# Side-chain replacements in a nanobody directed at Otu1

The target is Otu1, a putative ubiquitin thioesterase from Schizosaccharomyces pombe, and the binder is a nanobody of 125 residues.

Target sequence: MSSLRLRLKYENQSAVETVEANATVGSFLDLVAAKFSLPRNSIALKFGFPPQDIPLVNSDVPLSTLVSSGQQILVLKNAATSFSTNEPAKPPIPNAATKPTFPPQTEISNPPAVSHQSKNTSQDPPYVSTPIGDIALRVMPDDNSCLFRALSKPLGFSPYELREIVANQVLSNPDIYSTAILGKPSIEYASWIRKETSWGGYIELSILSSHFGVEICSVDVKTGRVDSYNPQPATGQRTYIVYSGIHYDLAALAAVLWDTDVDVVLFDASDVTITPYVQQLASLLKNMHYYTDTASFSIRCTICGTGLVGEKDATAHALATGHTQFGEY

Starting nanobody: DVQLVESGGGLVQPGGSLRLSCAASGFTFSHYDVGWFRQAPGKEREFIGLISGGGSYTYYAVSEKGRFTISRDNSKNTLYLQMNSLRPEDTAVYYCAADFGTSYEWRSPTAYDYWGQGTLVTVSS

Predicted structure:
Amino acid sequence: MSSLRLRLKYENQSAVETVEANATVGSFLDLVAAKFSLPRNSIALKFGFPPQDIPLVNSDVPLSTLVSSGQQILVLKNAATSFSTNEPAKPPIPNAATKPTFPPQTEISNPPAVSHQSKNTSQDPPYVSTPIGDIALRVMPDDNSCLFRALSKPLGFSPYELREIVANQVLSNPDIYSTAILGKPSIEYASWIRKETSWGGYIELSILSSHFGVEICSVDVKTGRVDSYNPQPATGQRTYIVYSGIHYDLAALAAVLWDTDVDVVLFDASDVTITPYVQQLASLLKNMHYYTDTASFSIRCTICGTGLVGEKDATAHALATGHTQFGEY
Amino acid sequence: DVQLVESGGGLVQPGGSLRLSCAASGFTFSHYDVGWFRQAPGKEREFIGLISGGGSYTYYAVSEKGRFTISRDNSKNTLYLQMNSLRPEDTAVYYCAADFGTSYEWRSPTAYDYWGQGTLVTVSS
Repeated sequence: MSSLRLRLKYENQSAVETVEANATVGSFLDLVAAKFSLPRNSIALKFGFPPQDIPLVNSDVPLSTLVSSGQQILVLKNAATSFSTNEPAKPPIPNAATKPTFPPQTEISNPPAVSHQSKNTSQDPPYVSTPIGDIALRVMPDDNSCLFRALSKPLGFSPYELREIVANQVLSNPDIYSTAILGKPSIEYASWIRKETSWGGYIELSILSSHFGVEICSVDVKTGRVDSYNPQPATGQRTYIVYSGIHYDLAALAAVLWDTDVDVVLFDASDVTITPYVQQLASLLKNMHYYTDTASFSIRCTICGTGLVGEKDATAHALATGHTQFGEY
Repeated sequence: DVQLVESGGGLVQPGGSLRLSCAASGFTFSHYDVGWFRQAPGKEREFIGLISGGGSYTYYAVSEKGRFTISRDNSKNTLYLQMNSLRPEDTAVYYCAADFGTSYEWRSPTAYDYWGQGTLVTVSS
């Protein structure tokens, strides 16, 4: 009860620290210096938005009078000659503007028309506890880029950049990505996949897996089935996406459920324990009905497993994904 | 250098309308999602909405209830926020922001890599 949970961000590193509610600015500064291996006198701390300086001169001040639990603290390293950074002028700091929000996501809900995420988006995400920590679902915006959005964190590129990588691989390897595989000429496919309205599927997963050398495991919520996209050559890393019949989300090892900056999204591909944990998450999601009901489907795409109703749905699926192989559901 | 510059803020009477603009430079605007946030005095930044790079998808905070419209003109590298039926509780500094990275918490300020300096909107008699 008497503690602050703060997200520390230093360059590309993030960490969550829990400090006693009576911790001072000075004791917190010592913790930050140790955490990031920084000289104590080189550290500047900012909080809130727009970012405001935490006054460091009064080191005996309780930190809780300045910041609230759940806030992000930006950690900056100053040069010895100080302040050579060209940071813009900041608005005046509100006097001890305390925001007691913990966790910080309770006031915002997902605005898309139809969400795979339950009404619990204002709460902790769905997760399962395991011996290595919490395996949590990280929900992507409900649009046709969801596959690329889910892979952005683990692969380190924006959805636009991932689509460009796919397009360029298709164009550079026409013998592999033939009209028979793509369902259209490689030039047309490349143009099509660049559009943010084009839904990605197994072709994109295969290309991205091989390009980055990362195994991509797609875990189906309804069936628990794991489809693995194995790269050649391989880096020995694996990531997990969660497929709900019409949507892709990311599975992450969440050190802090409400702080995605400290998620682990790449795993050692030789670690045989992770896949069962993600399957446990899929089972939880199945029990929450976090999937499209397939009871009315008469056919299934045998490439990505998507359930379809009739020839019209199959045609639309083929146009959107390039998948042309269908079986009975 | 990436820059986002908001404009169009000012004083407006309750029930009025205002259109904010955000001029972007230093990056390929059409490739990235951009959004609007606001921060009322004493409150945390509040998500207003987001628009995808090509403009095909928009997402709004539930609290906006159709009063606000986000649009972009990629030929002018500009993001817009049309605000109608303004109320005193809409008084805030309005910020535009760009999501360059690998974010999957688009409703959170921490998902955005670059921010404008903000423009003040005051709704008052």

Numbering runs sequentially along each chain and follows no antibody scheme. Every structure and effect described here is predicted, and none rests on measurement.

## The site

In the starting design, the binder's CDR2 loop gathers around target Glu196, hydrogen bonding to it through Ser52, Ser56 and the backbone of residues 54 to 56. Binder Tyr57 and Tyr59 lie along the target loop that carries Pro141, Asp143 and Asn144. In CDR1, His31 hydrogen bonds to target Tyr160, and Asp33 pairs with target Arg149.

From CDR3, Tyr104 settles among target Arg138, Met140, Lys153, Leu250 and Thr260 and hydrogen bonds to Asp263. Framework residues Arg45 and Tyr95 rest against target Phe49.

All replacements are in the binder. Each mutant is made from, and compared with, the working design, meaning the best design up to that point.

## Alanine in place of Leu50, aspartate in place of Ser103, tyrosine in place of Trp106

This mutant is predicted to improve binding and becomes the working design. Ser103 has no lasting partner, whereas aspartate forms a salt bridge with target Lys153, albeit near the like charge of Asp261. Tyr106 keeps tryptophan's contact with target Pro141 but gives up Met140, and position 50 stays out of steady contact. The binder shifts, bringing its Tyr57 against target Asn144. The new charge pair may contribute, but the three effects cannot be separated.

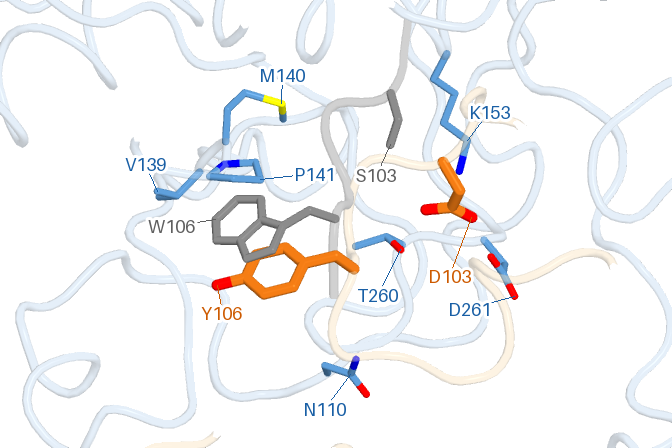
Tyrosine in place of Trp106 and aspartate in place of Ser103, with old side chains gray, new ones orange and target residues, including Met140, Pro141, Lys153 and Asp261, blue. Throughout, dashed lines are the polar contacts of just the one model drawn; the description keeps to bonds found in a majority of the models.

## Glutamate in place of Gly54, serine in place of Asp103, arginine in place of Thr110

The combination is predicted to be tolerated without gain, so the working design stands. Glu54 preserves the backbone hydrogen bond to target Glu196 but sets a negative charge beside it. Ser103 loses the bridge to target Lys153, while Arg110 exchanges threonine's hydrogen bond to target Asp261 for a salt bridge with Asp259. Gains and losses may cancel.

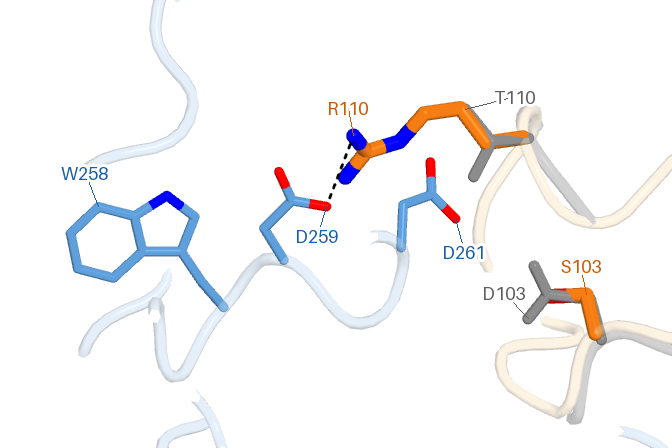
Arginine in place of Thr110 and serine in place of Asp103, with the old binder overlaid on the new pose beside target Trp258, Asp259 and Asp261.

## Serine in place of Asp103, phenylalanine in place of Tyr106, arginine in place of Thr110

Predicted binding is essentially unchanged, and the mutant is set aside. Arg110 pairs with both Asp259 and Asp261 of the target, perhaps offsetting the lost Asp103 bridge. Phe106 lies against target Pro141 as tyrosine does, which suggests that this contact needs no hydroxyl.

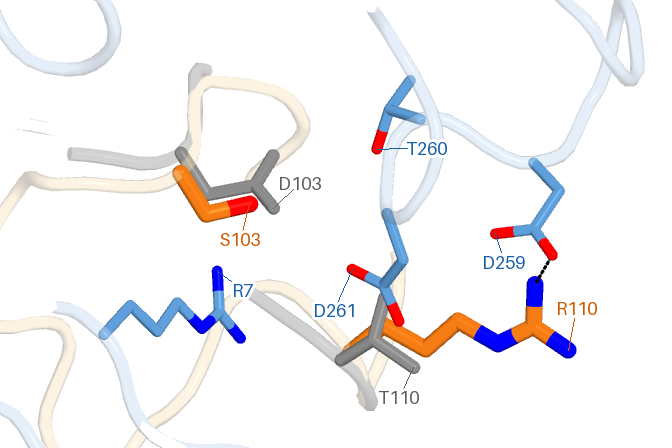
Arginine in place of Thr110 and serine in place of Asp103, overlaid near target Arg7, Asp259, Thr260 and Asp261.

## Tyrosine in place of Asp99, serine in place of Asp103

This pair is predicted to be probably harmful and is not kept. Asp99 has no steady partner, and tyrosine only grazes target Lys99 and Arg149. Ser103 trades the salt bridge for a hydrogen bond to target Thr260. As the binder moves, its Val2 meets target Phe102 and Pro103, but His31 and Tyr104 lose their hydrogen bonds to target Tyr160 and Asp263, a plausible source of the cost.

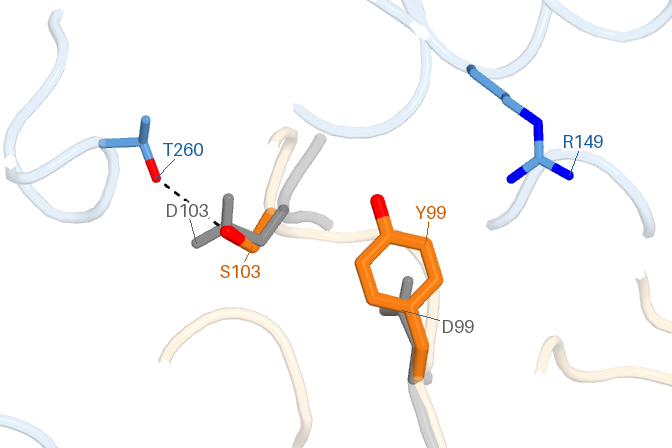
Serine in place of Asp103 and tyrosine in place of Asp99, overlaid near target Arg149 and Thr260.

## Methionine in place of Asp99, serine in place of Asp103

These replacements are predicted to be harmless but no better, and neither is retained. The binder adopts a different pose, in which Ser103 hydrogen bonds to target Arg149 and touches Pro159, possibly making up for the bridge to Lys153. Met99, like aspartate, finds no lasting contact.

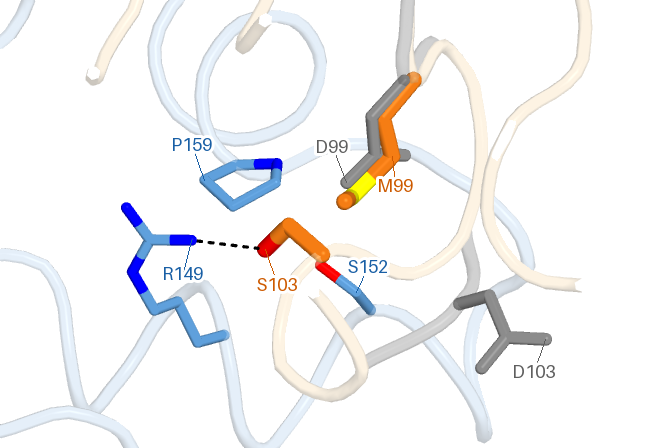
Serine in place of Asp103 and methionine in place of Asp99, overlaid near target Arg149, Ser152 and Pro159.

## Tyrosine in place of Gly53, phenylalanine in place of Tyr106, arginine in place of Thr110

Together these are predicted to be advantageous, and all three enter the working design. Gly53 merely brushes target Glu196, whereas tyrosine lays its ring against Tyr160 and Glu196 and hydrogen bonds to Arg163. Phe106 stays on target Pro141, and Arg110 bridges to Asp259. Because those two replacements bring no gain in the earlier mutant with Ser103, Tyr53 is the likeliest contributor, although this comparison does not isolate it.

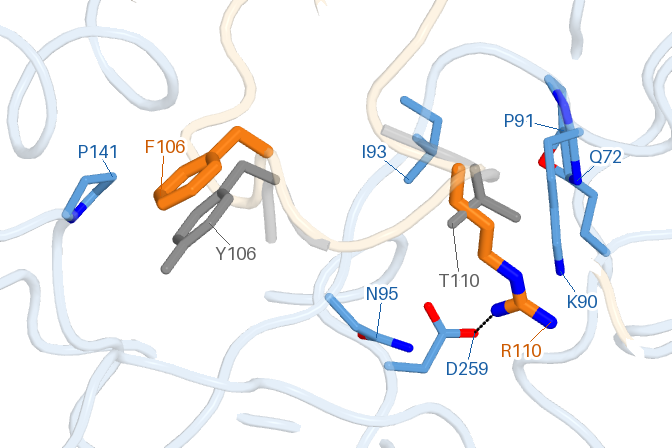
Arginine in place of Thr110 and phenylalanine in place of Tyr106, overlaid among target residues including Gln72, Pro141 and Asp259.

## Valine in place of Glu64, lysine in place of Ala98

The predicted effect is neutral, leaving the working design as it is. Neither framework position 64 nor CDR3 position 98 holds the target, before or after. A shift brings binder Asp103 to target Thr260 and binder Arg110 to target Pro50 and Pro51, without evident benefit.

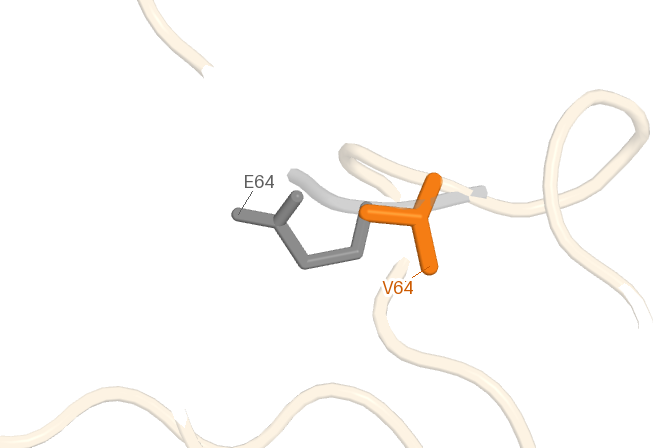
Valine in place of Glu64, with no target residue close enough to draw.

## Glycine in place of Tyr53, leucine in place of Asp103

This mutant is predicted to impair binding and is dropped. Glycine offers a backbone hydrogen bond to target Tyr160 but cannot supply the ring contacts or the bond to Arg163. The binder sits differently, with Leu103 against target Arg7, whereas Asp103 in the working design only skims Lys153. Loss of the ring is a reasonable explanation, though leucine may share the blame.

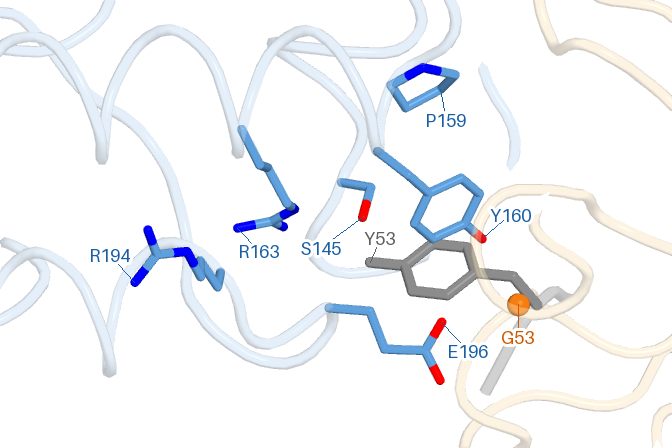
Glycine in place of Tyr53, among target residues including Pro159, Tyr160, Arg163 and Glu196.

## Asparagine in place of Tyr53, tryptophan in place of Pro109, isoleucine in place of Ala111

The set is predicted to be damaging and is not carried forward. The shorter Asn53 scarcely reaches target Tyr160 and Glu196, and binder Arg110 loses its bridge to Asp259. Positions 109 and 111, previously unengaged, now meet the target: tryptophan leans on Gln72, and the isoleucine backbone hydrogen bonds to Lys9. These and other new contacts apparently fail to compensate.

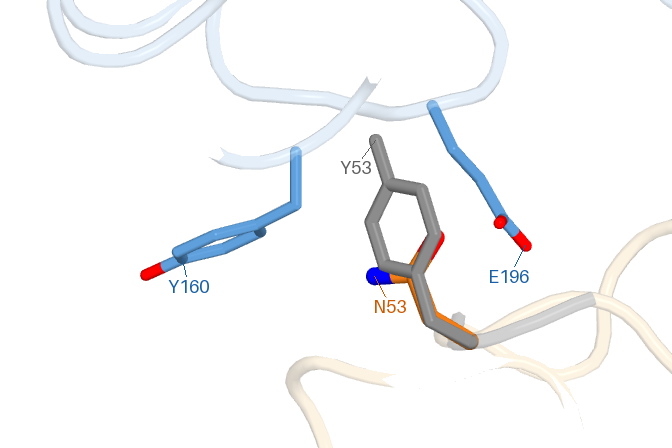
Asparagine in place of Tyr53, overlaid beside target Tyr160 and Glu196.

## Lysine in place of Ala98, glutamate in place of Asp99

This pair is predicted to be helpful and joins the working design. Neither position contacts the target steadily in either form. The pose adjusts and binder Glu105 comes against target Thr260, but the contacts do not clearly explain the gain. An indirect effect on the shape of CDR3 is possible.

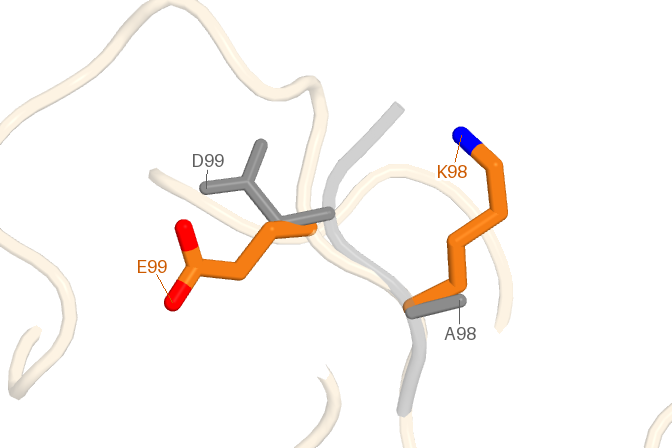
Lysine in place of Ala98 and glutamate in place of Asp99, overlaid with no target residue near enough to show.

## Serine in place of Asp103

Made alone, this replacement is predicted to be tolerated, with no advantage, so aspartate stays. In the current working design Asp103 pairs with target Arg7 and Lys9, and serine gives up these bridges. Their apparent dispensability may reflect repulsion from nearby target Asp261, or the cost of stripping water from charged groups.

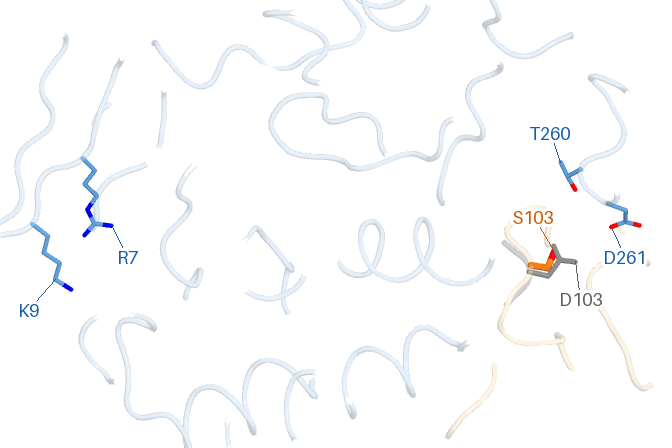
Serine in place of Asp103, near target Arg7, Lys9, Thr260 and Asp261.

## Aspartate in place of Glu99, serine in place of Asp103

Binding is predicted to remain about the same, and the working design is unchanged. The bridges to target Arg7 and Lys9 again disappear, while position 99 stays unengaged. Glu99 thus seems dispensable here, yet Lys98 brings no gain alongside Val64, so the benefit of the Lys98 and Glu99 pair cannot be assigned to either.

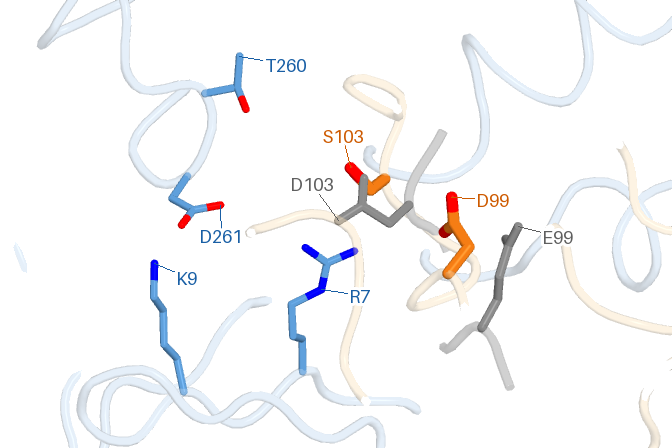
Serine in place of Asp103 and aspartate in place of Glu99, with target Arg7, Lys9, Thr260 and Asp261.

## Phenylalanine in place of Asp113

The replacement is predicted to be harmless but brings no improvement and is not adopted. Aspartate makes only glancing contact with target Glu11 and Leu74, whereas phenylalanine nestles against Arg5, Leu6, Val16 and Gly70. Meanwhile binder Tyr57 loses its hydrogen bonds to target Asn144, and binder Glu105 leaves Thr260. The new nonpolar contact seems to come at the expense of established ones.

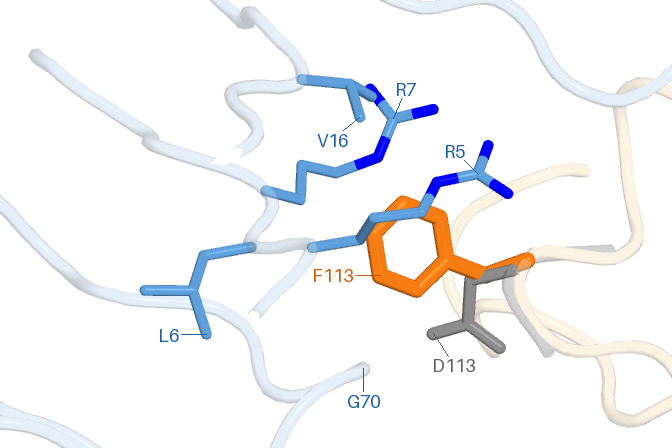
Phenylalanine in place of Asp113, overlaid near target Arg5, Leu6, Arg7, Val16 and Gly70.

## Glycine in place of Tyr53, aspartate in place of Glu99, serine in place of Asp103

This mutant is predicted to impair binding severely and is rejected. Tyr53 covers target Pro159, Tyr160 and Glu196 and bonds to Arg163, while glycine retains only a faint touch on Glu196. Binder Tyr57 also loses its hydrogen bond to the backbone of target Asn144. Since the other two replacements are tolerated together, the damage can be traced to removal of the tyrosine.

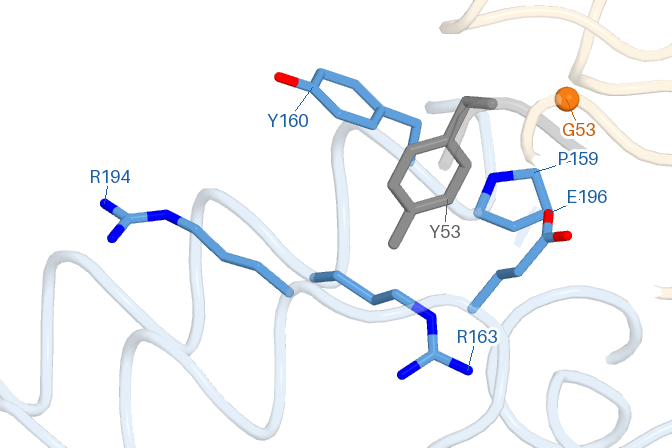
Glycine in place of Tyr53, with target Pro159, Tyr160, Arg163, Arg194 and Glu196.

## The resulting design and the target's preferences

The best design overall carries Ala50, Tyr53, Lys98, Glu99, Asp103, Phe106 and Arg110. It is predicted to bind far better than the starting nanobody, and its interface is modelled with confidence.

Final nanobody: DVQLVESGGGLVQPGGSLRLSCAASGFTFSHYDVGWFRQAPGKEREFIGAISYGGSYTYYAVSEKGRFTISRDNSKNTLYLQMNSLRPEDTAVYYCAKEFGTDYEFRSPRAYDYWGQGTLVTVSS

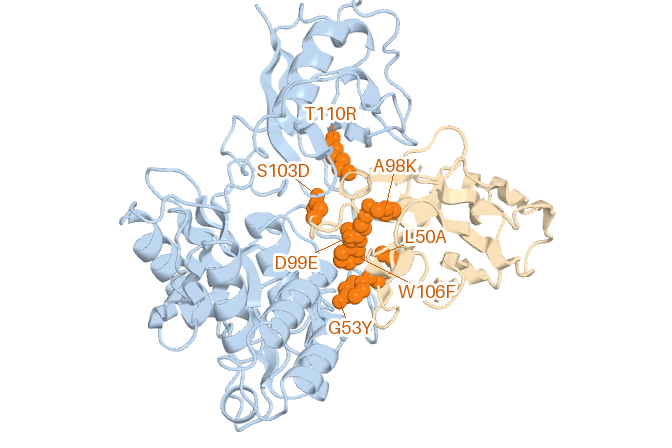
The whole final complex, with the target pale blue, the binder pale orange and side chains that differ from the start as orange spheres.

The predictions most clearly favor tyrosine at binder position 53, where a ring can cover target Pro159, Tyr160 and Glu196 while a hydroxyl can reach Arg163. Around it, the favored design keeps small CDR2 residues bonded to target Glu196, Tyr57 and Tyr59 along the Pro141 loop, His31 on target Tyr160, Asp33 opposite target Arg149, and Tyr104 between target Met140 and Asp263. Most of these supporting positions are never varied, so their importance is inferred from contacts alone.

Elsewhere the predictions allow more latitude. Each aromatic residue tried at binder position 106 reaches target Pro141, position 103 accepts aspartate or serine, and Arg110 changes partners with the pose, ending against target Gln72. Lys98 with an acidic residue at 99 is favored despite making no steady contact. The predictions argue against glycine or asparagine at 53, probably against tyrosine at 99, and against counting on added salt bridges or nonpolar contacts when they sit beside a like charge or displace existing hydrogen bonds.